# Fitting a minibinder to an acyl dehydratase

An exposed strand edge asks for precisely aligned backbone hydrogen bonds, while the helices beside it offer nonpolar surface for side chains to cover. This site on an acyl dehydratase from Pseudomonadota presents both, bordered by polar loops, and a 79-residue minibinder has to meet them in a single pose. All structures and outcomes here are computed, and none of these binders has been made or assayed.

Target sequence: MFKVETRQPPERFFEDLAEGEAMPVVTKGPMLVGHQVRWAGACDNYHQEFHHDEHVAKAQGLPGILLSGPFMACYMLTEVTQWLGSRVRMVSFWDRNSGSTMPRDLAHIHATIKRKWVEDGKGYVEVDCHIVNQDGRITTPGGAVAELPLRGMEPPPTR

Starting binder: SRYAALVRYFRDAHALDSDGHEAQQVDTDDLDEAKRRAKEVAQEYLADNDDVELVNAYLIPVDREDLIPLASYKSPRAN

The predicted pose of the binder on its target:
């Protein structure tokens, strides 16, 4: 059962992060067929039948339907965004769909600060992130670049 | 901003799943403006990448677990 909540992540500043700092691992799952059904309905996207038709999936040699790559990518993006805090600006995010997630799988979401820099008075971090399943296989490698506020910095005056 | 634009891209419009995803910030907190910008980002991605046949556009509220589907765009070559 899904519930709709407004989350308020803690405020974090550029100086609060360190290169090599790891997000506490976030685990999603066990994944369920119902999770994929909700995703497919919310996205109105039924192009690939093995995401919602068990007969088709089994005919293709799968034990059941697969959870879609963009669904798993959104978990990763959301968790990284929440971890970086309430004032984060997600400049860019990317991932590859490198492996399947099946019903009953666990998705362990990892993220690490790869590097930080300051440019034009703004603080940036690059994040390496991925999802790994219960078997130790990476299903979703990716990364992000995000802007975080500098502590005590005020924006330049406008004209 | 409280929103990100996410593009789900396919090099083959009939593939089993997308090849990958790209997202970027949306420079507004107005929901309707953010939706318009996310659609534009997806259309730009399709136009800028000749090997892409289909994109799906989404808006992501960065403080929520929800995802807002917006549109799909096909390359004229993908039929």

Each design edits the running best, initially the starting binder. Target residues are identified as such, and all others belong to the binder.

## 1. I60V

What happens when I60, on the third strand, shortens to valine?

Prediction: I60V comes out ahead and becomes the running best. Valine suits a strand and still rests against target L77, despite having one carbon fewer. Elsewhere, D63 gains a backbone hydrogen bond with target R7 and R64 meets target V4, while Y9 and D17 lose hydrogen bonds. The smaller side chain may let the neighboring loop settle differently.

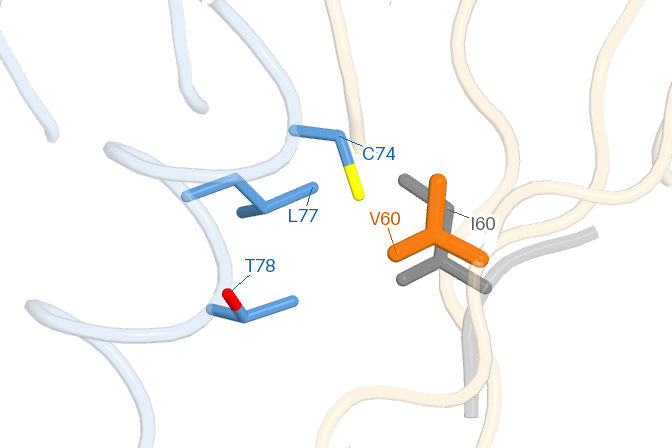
I60V near target C74, L77 and T78, with the old side chain gray, the new one orange and target residues blue. Throughout, dashed lines are the polar contacts of just the one model drawn; a bond that most other predictions lack is treated as absent in the text.

## 2. L16H and H21L

What comes of trading leucine and histidine between these positions?

Prediction: L16H with H21L falls far behind, with no reliable binding pose. In the running best, L16 lies against target F50, while H21 fits against target G69, P70 and A73 and hydrogen-bonds to target D95. A leucine side chain cannot form that bond, a plausible cost, although either edit could be responsible.

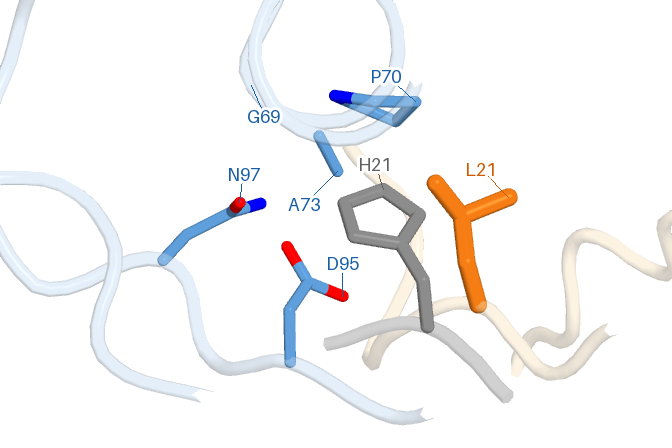
H21L among target G69, P70, A73, D95 and N97.

## 3. Q25V and V62S

How does the binder fare with a less polar strand residue and a more polar loop residue?

Prediction: Q25V with V62S trails by a wide margin, and its placement is uncertain. Before the edits, Q25 touches target R89 and hydrogen-bonds to the backbone of target M90, while V62 contacts target T81. Losing glutamine's reach, the loop valine's nonpolar surface, or both may explain the drop.

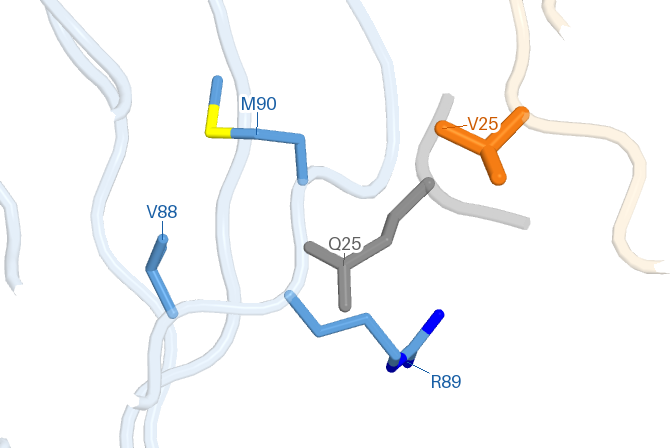
Q25V beside target V88, R89 and M90.

## 4. V60L

How does leucine compare with valine at position 60?

Prediction: V60L finishes about level, so valine stays. Leucine reaches target C74 as well as L77, but the adjoining loop loses contacts with target T81, Q82 and R7. The local gain and the nearby losses may cancel.

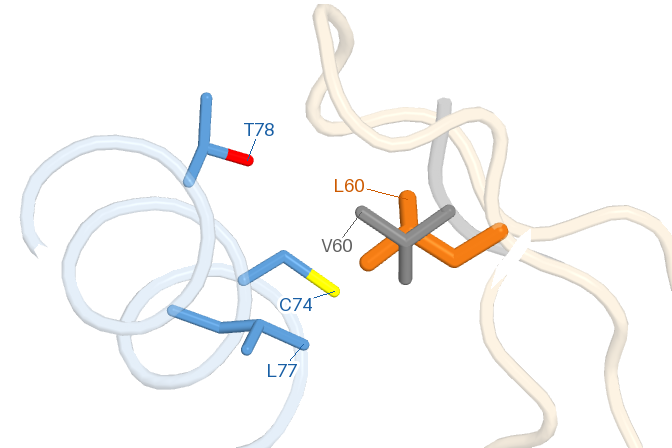
V60L near target C74, L77 and T78.

## 5. E22L and E65K

What follows from replacing two glutamates with leucine and lysine?

Prediction: E22L and E65K together come out far behind, without a dependable pose. E22 only grazes target F93 and W94, whereas E65 forms a salt bridge with target K28 and sits near target E79. Lysine would exchange that attraction for repulsion, though it could favor the nearby acid, so the cause remains unresolved.

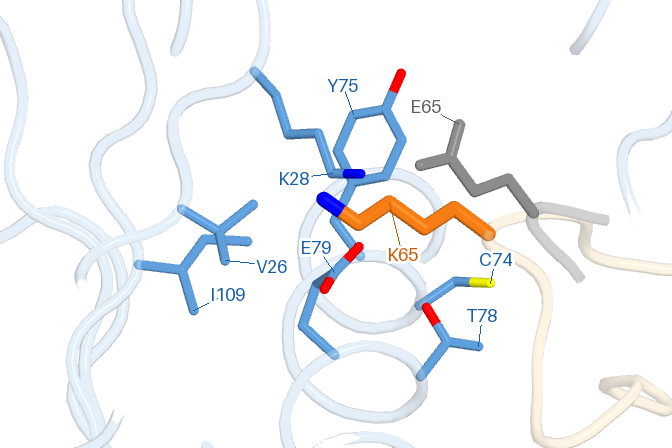
E65K laid onto the earlier pose, near target K28, Y75, T78 and E79.

## 6. A23N and Q25E

What do a new amide and a new acid do on the second strand?

Prediction: A23N with Q25E lands far behind, and no convincing complex emerges. In the running best, A23 and Q25 pair their backbones with target F93 and M90, respectively. Asparagine may be too bulky or polar for alanine's place against target F93, but its effect cannot be separated from that of the added charge.

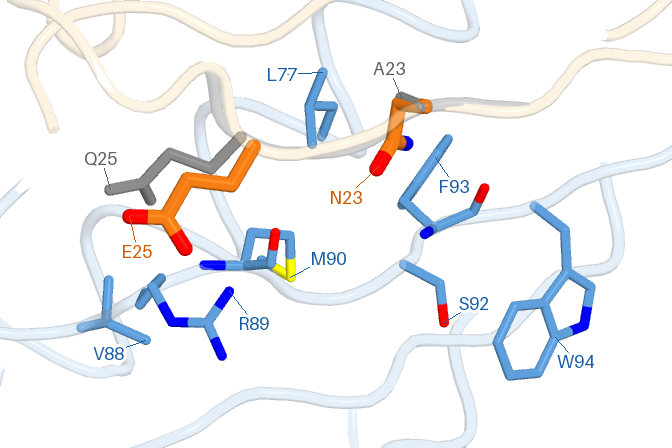
A23N and Q25E laid onto the earlier pose, near target L77, R89, M90 and F93.

## 7. D17Q and E22V

What if two acids give way to glutamine and valine?

Prediction: D17Q with E22V comes out far ahead, and both edits are carried forward. Each acid makes only glancing contact. In their place, Q17 reaches target L66 and hydrogen-bonds to target S100, and V22 lies against target W94. L6, A23 and V62 also gain contacts with target A73, L77 and T78, respectively. Glutamine's extra length and valine's nonpolar, strand-favoring shape could both contribute.

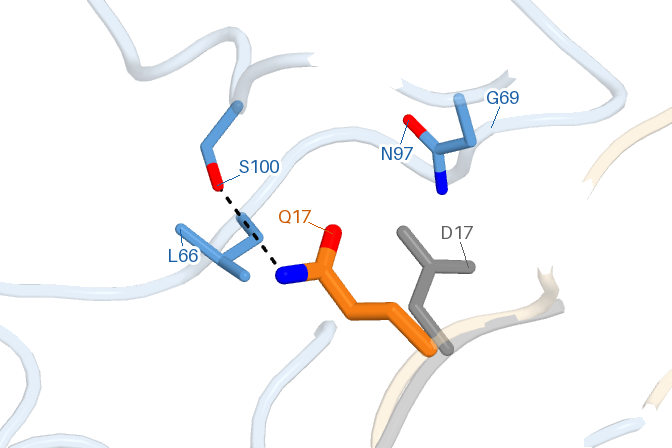
D17Q among target L66, G69, N97 and S100.

## 8. L16I and D19E

How do a reshaped nonpolar side chain and a longer acid compare?

Prediction: L16I with D19E roughly ties the running best and is not kept. I16 gives up leucine's contacts with target F50 and Q60, and Q17 loses target L66 and S100. E19 retains the backbone pairing with target N97 and adds packing and another hydrogen bond there, perhaps offsetting those losses.

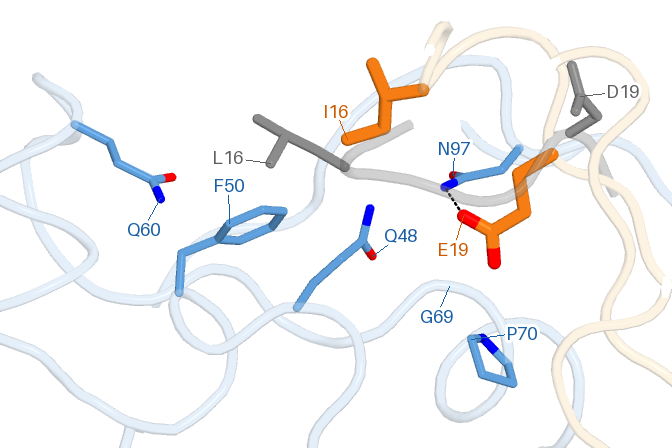
D19E and L16I near target Q48, F50, Q60 and N97.

## 9. L16G and H21Q

What is the effect of glycine at 16 and glutamine at 21?

Prediction: L16G with H21Q makes little difference, and the running best stands. Glycine loses leucine's packing but bonds through its backbone to target Q48. Q21 preserves most of histidine's contacts, including the hydrogen bonds with target D95, and adds one to target N97. Read alongside design 2, this suggests that polarity at 21 matters more than leucine at 16.

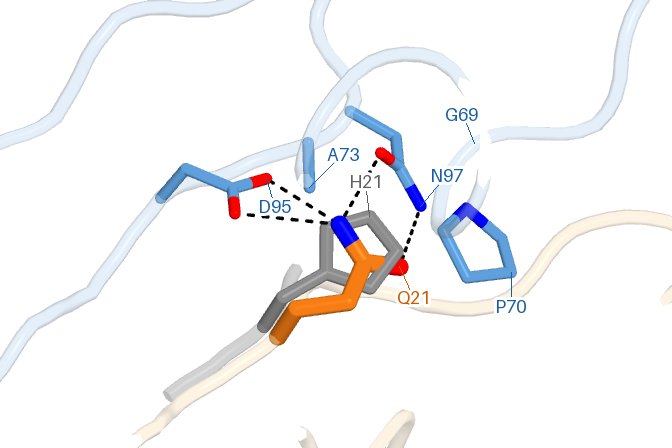
H21Q among target P70, A73, D95 and N97.

## 10. R8E and V62A

Where does a charge reversal paired with a smaller loop residue lead?

Prediction: R8E with V62A comes out about even, and the pair is set aside. E8 still touches target P70 but lacks arginine's hydrogen bond to target Q48. Whereas V62 covers target L77, T78 and T81, alanine merely brushes target T78. New contacts from E65 to target K28 and Y75 may compensate.

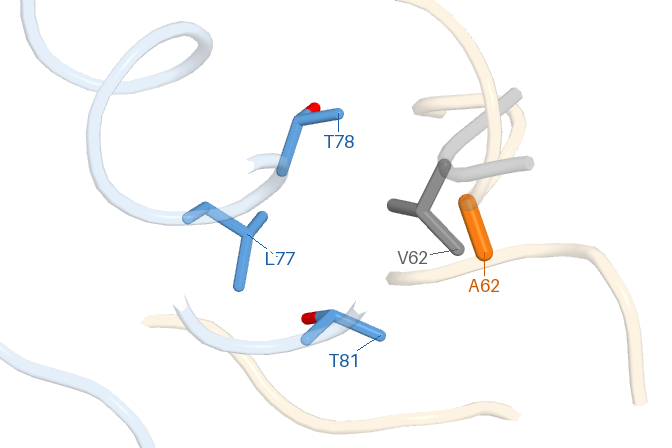
V62A beside target L77, T78 and T81.

## 11. V62A and E65D

What if the same alanine accompanies a shorter acid at 65?

Prediction: V62A with E65D drops far behind. The binder shifts, A62 has no lasting contact, and D65 only skims target W39 and T78, where E65 rests on target R7. L6 and A23 also lose their helix contacts with target A73 and L77. Design 10 casts suspicion on E65D or the combination, though R8E could be masking a cost of alanine there.

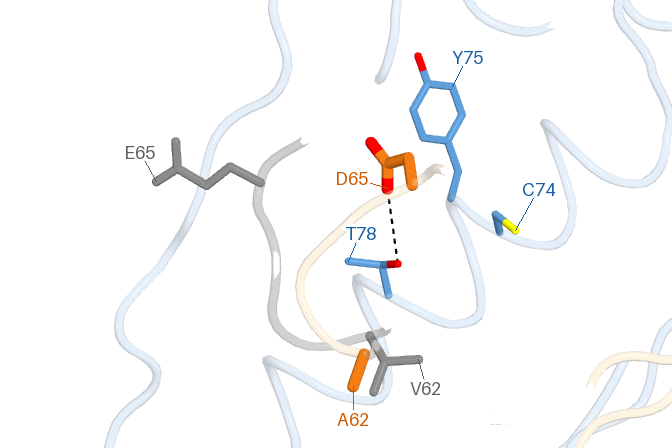
E65D and V62A near target C74, Y75 and T78, with the old binder laid onto the new pose.

## 12. V22S and V62Y

How do serine and tyrosine serve in place of two valines?

Prediction: V22S and V62Y leave the design far behind. Serine keeps little of valine's packing against target W94, and tyrosine finds no steady partner as the binder moves. The ring may be too large for valine's place against target L77, T78 and T81, and serine may also loosen the strand.

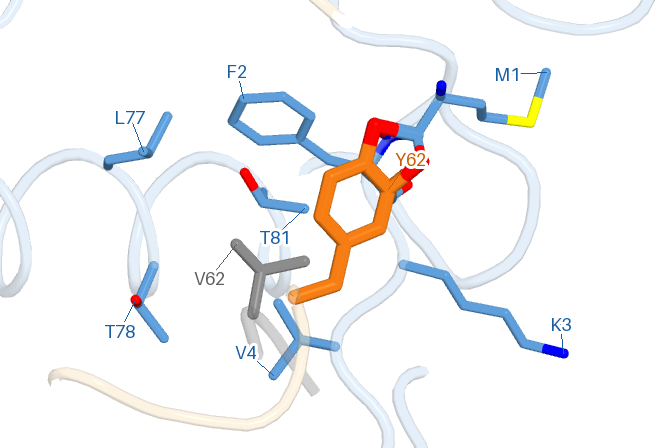
V62Y with target F2, V4, L77, T78 and T81.

## 13. L6I

Does the branching of residue 6, on the first strand, matter?

Prediction: L6I alone comes out behind. Leucine contacts target P70 and A73, while isoleucine meets target C74 instead. Despite new contacts elsewhere, Q25 loses its backbone pairing with target M90, and D27 its salt bridge with target R89. Branching closer to the backbone seems to alter how the sheet sits against the helix.

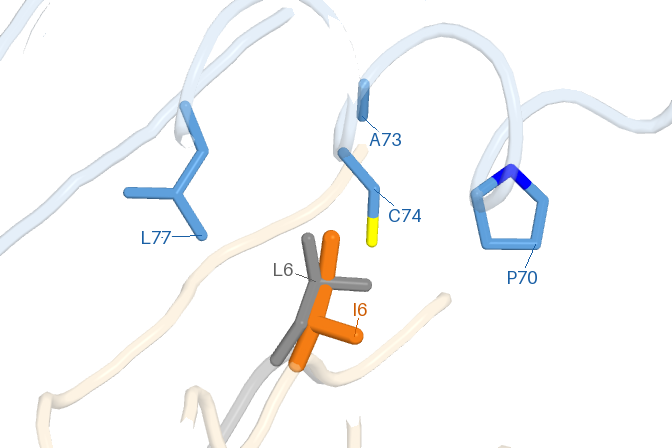
L6I near target P70, A73, C74 and L77.

## 14. R8E and Y58W

What does the charge reversal at 8 do alongside a larger aromatic ring?

Prediction: R8E with Y58W moves ahead, and both join the running best. E8 keeps target P70 but loses the bond to target Q48. On the third strand, W58 retains tyrosine's contacts with target W39 and P70 while leaving target C43. Nearby, V60 reaches target W39, and N56 and S72 hydrogen-bond to target H47 and N45, respectively. The benefit may lie in these neighboring adjustments, and neither edit can claim it alone.

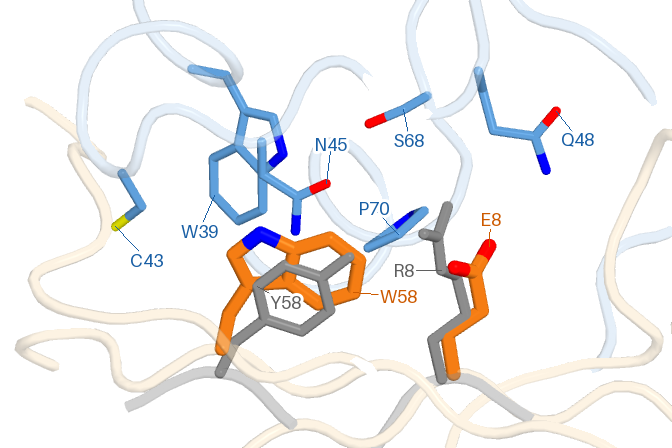
Y58W and R8E among target W39, C43, N45, Q48 and P70.

## 15. D63S and D66N

What happens when two loop aspartates become neutral?

Prediction: D63S with D66N ends up behind. D63 touches target T6 and pairs its backbone with target R7, while D66 contacts target V4. After the edits the pose shifts, leaving S63 in faint contact with target Q82 and N66 against target A42. The aspartates may help shape the loop to meet the target's N-terminal segment.

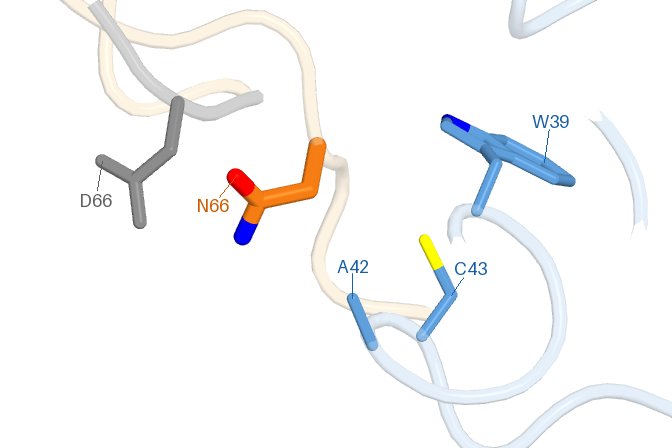
D66N near target W39, A42 and C43, with the old binder laid onto the new pose.

## 16. E8D

Does the length of the acid at position 8 matter?

Prediction: E8D is about level with the running best, so glutamate remains. Both acids rest against target P70, suggesting that this contact does not need the extra methylene.

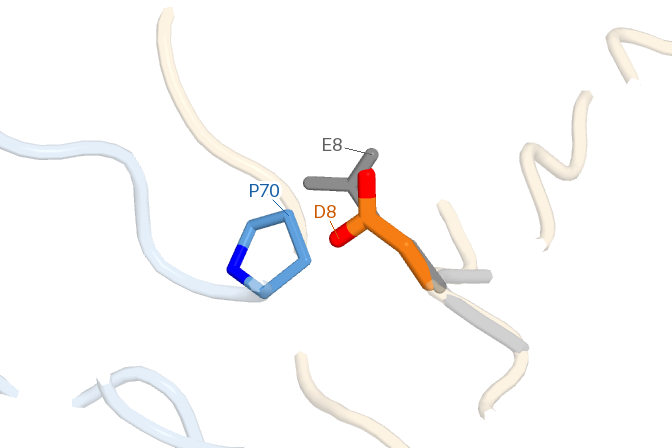
E8D beside target P70.

## What does this target want from a binder?

The best overall is design 14, which carries R8E, D17Q, E22V, Y58W and I60V. It comes out far ahead of the start in the prediction, with a confidently modelled interface.

Final binder: SRYAALVEYFRDAHALQSDGHVAQQVDTDDLDEAKRRAKEVAQEYLADNDDVELVNAWLVPVDREDLIPLASYKSPRAN

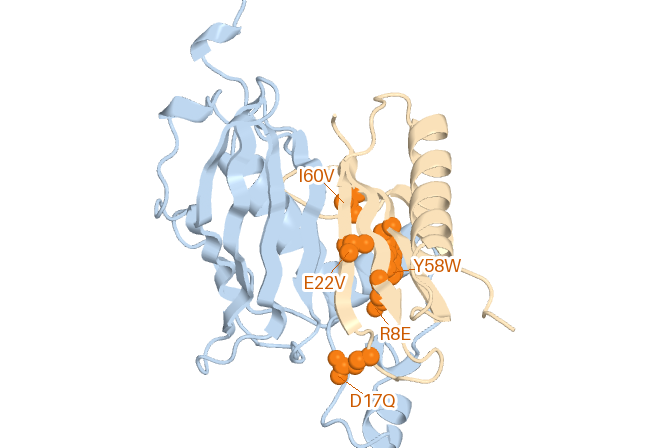
The whole final complex, with the target pale blue, the binder pale orange and side chains that differ from the start as orange spheres.

The predictions favor a binder strand that pairs with the target's, with D19, H21 and A23 bonding through their backbones to target N97, D95 and F93. They lean toward histidine or glutamine at 21, alanine at 23 and glutamine at 25, with the largest gain from Q17 and V22 together. These preferences all come from paired edits, so individual assignments are tentative.

Against the target's helices, the predictions favor carefully shaped nonpolar side chains: leucine over isoleucine at 6, valine or leucine over isoleucine at 60, and a compact residue such as valine at 62. W58, in company with an acid at 8, suits the surface around target W39 and P70. Position 16 appears more forgiving.

The predictions argue against neutralizing D63 and D66 together, and against the combinations that put leucine at 21, asparagine at 23, serine or tyrosine at 62, or lysine or aspartate at 65. Each of these displaces the modelled binder or leaves its position uncertain.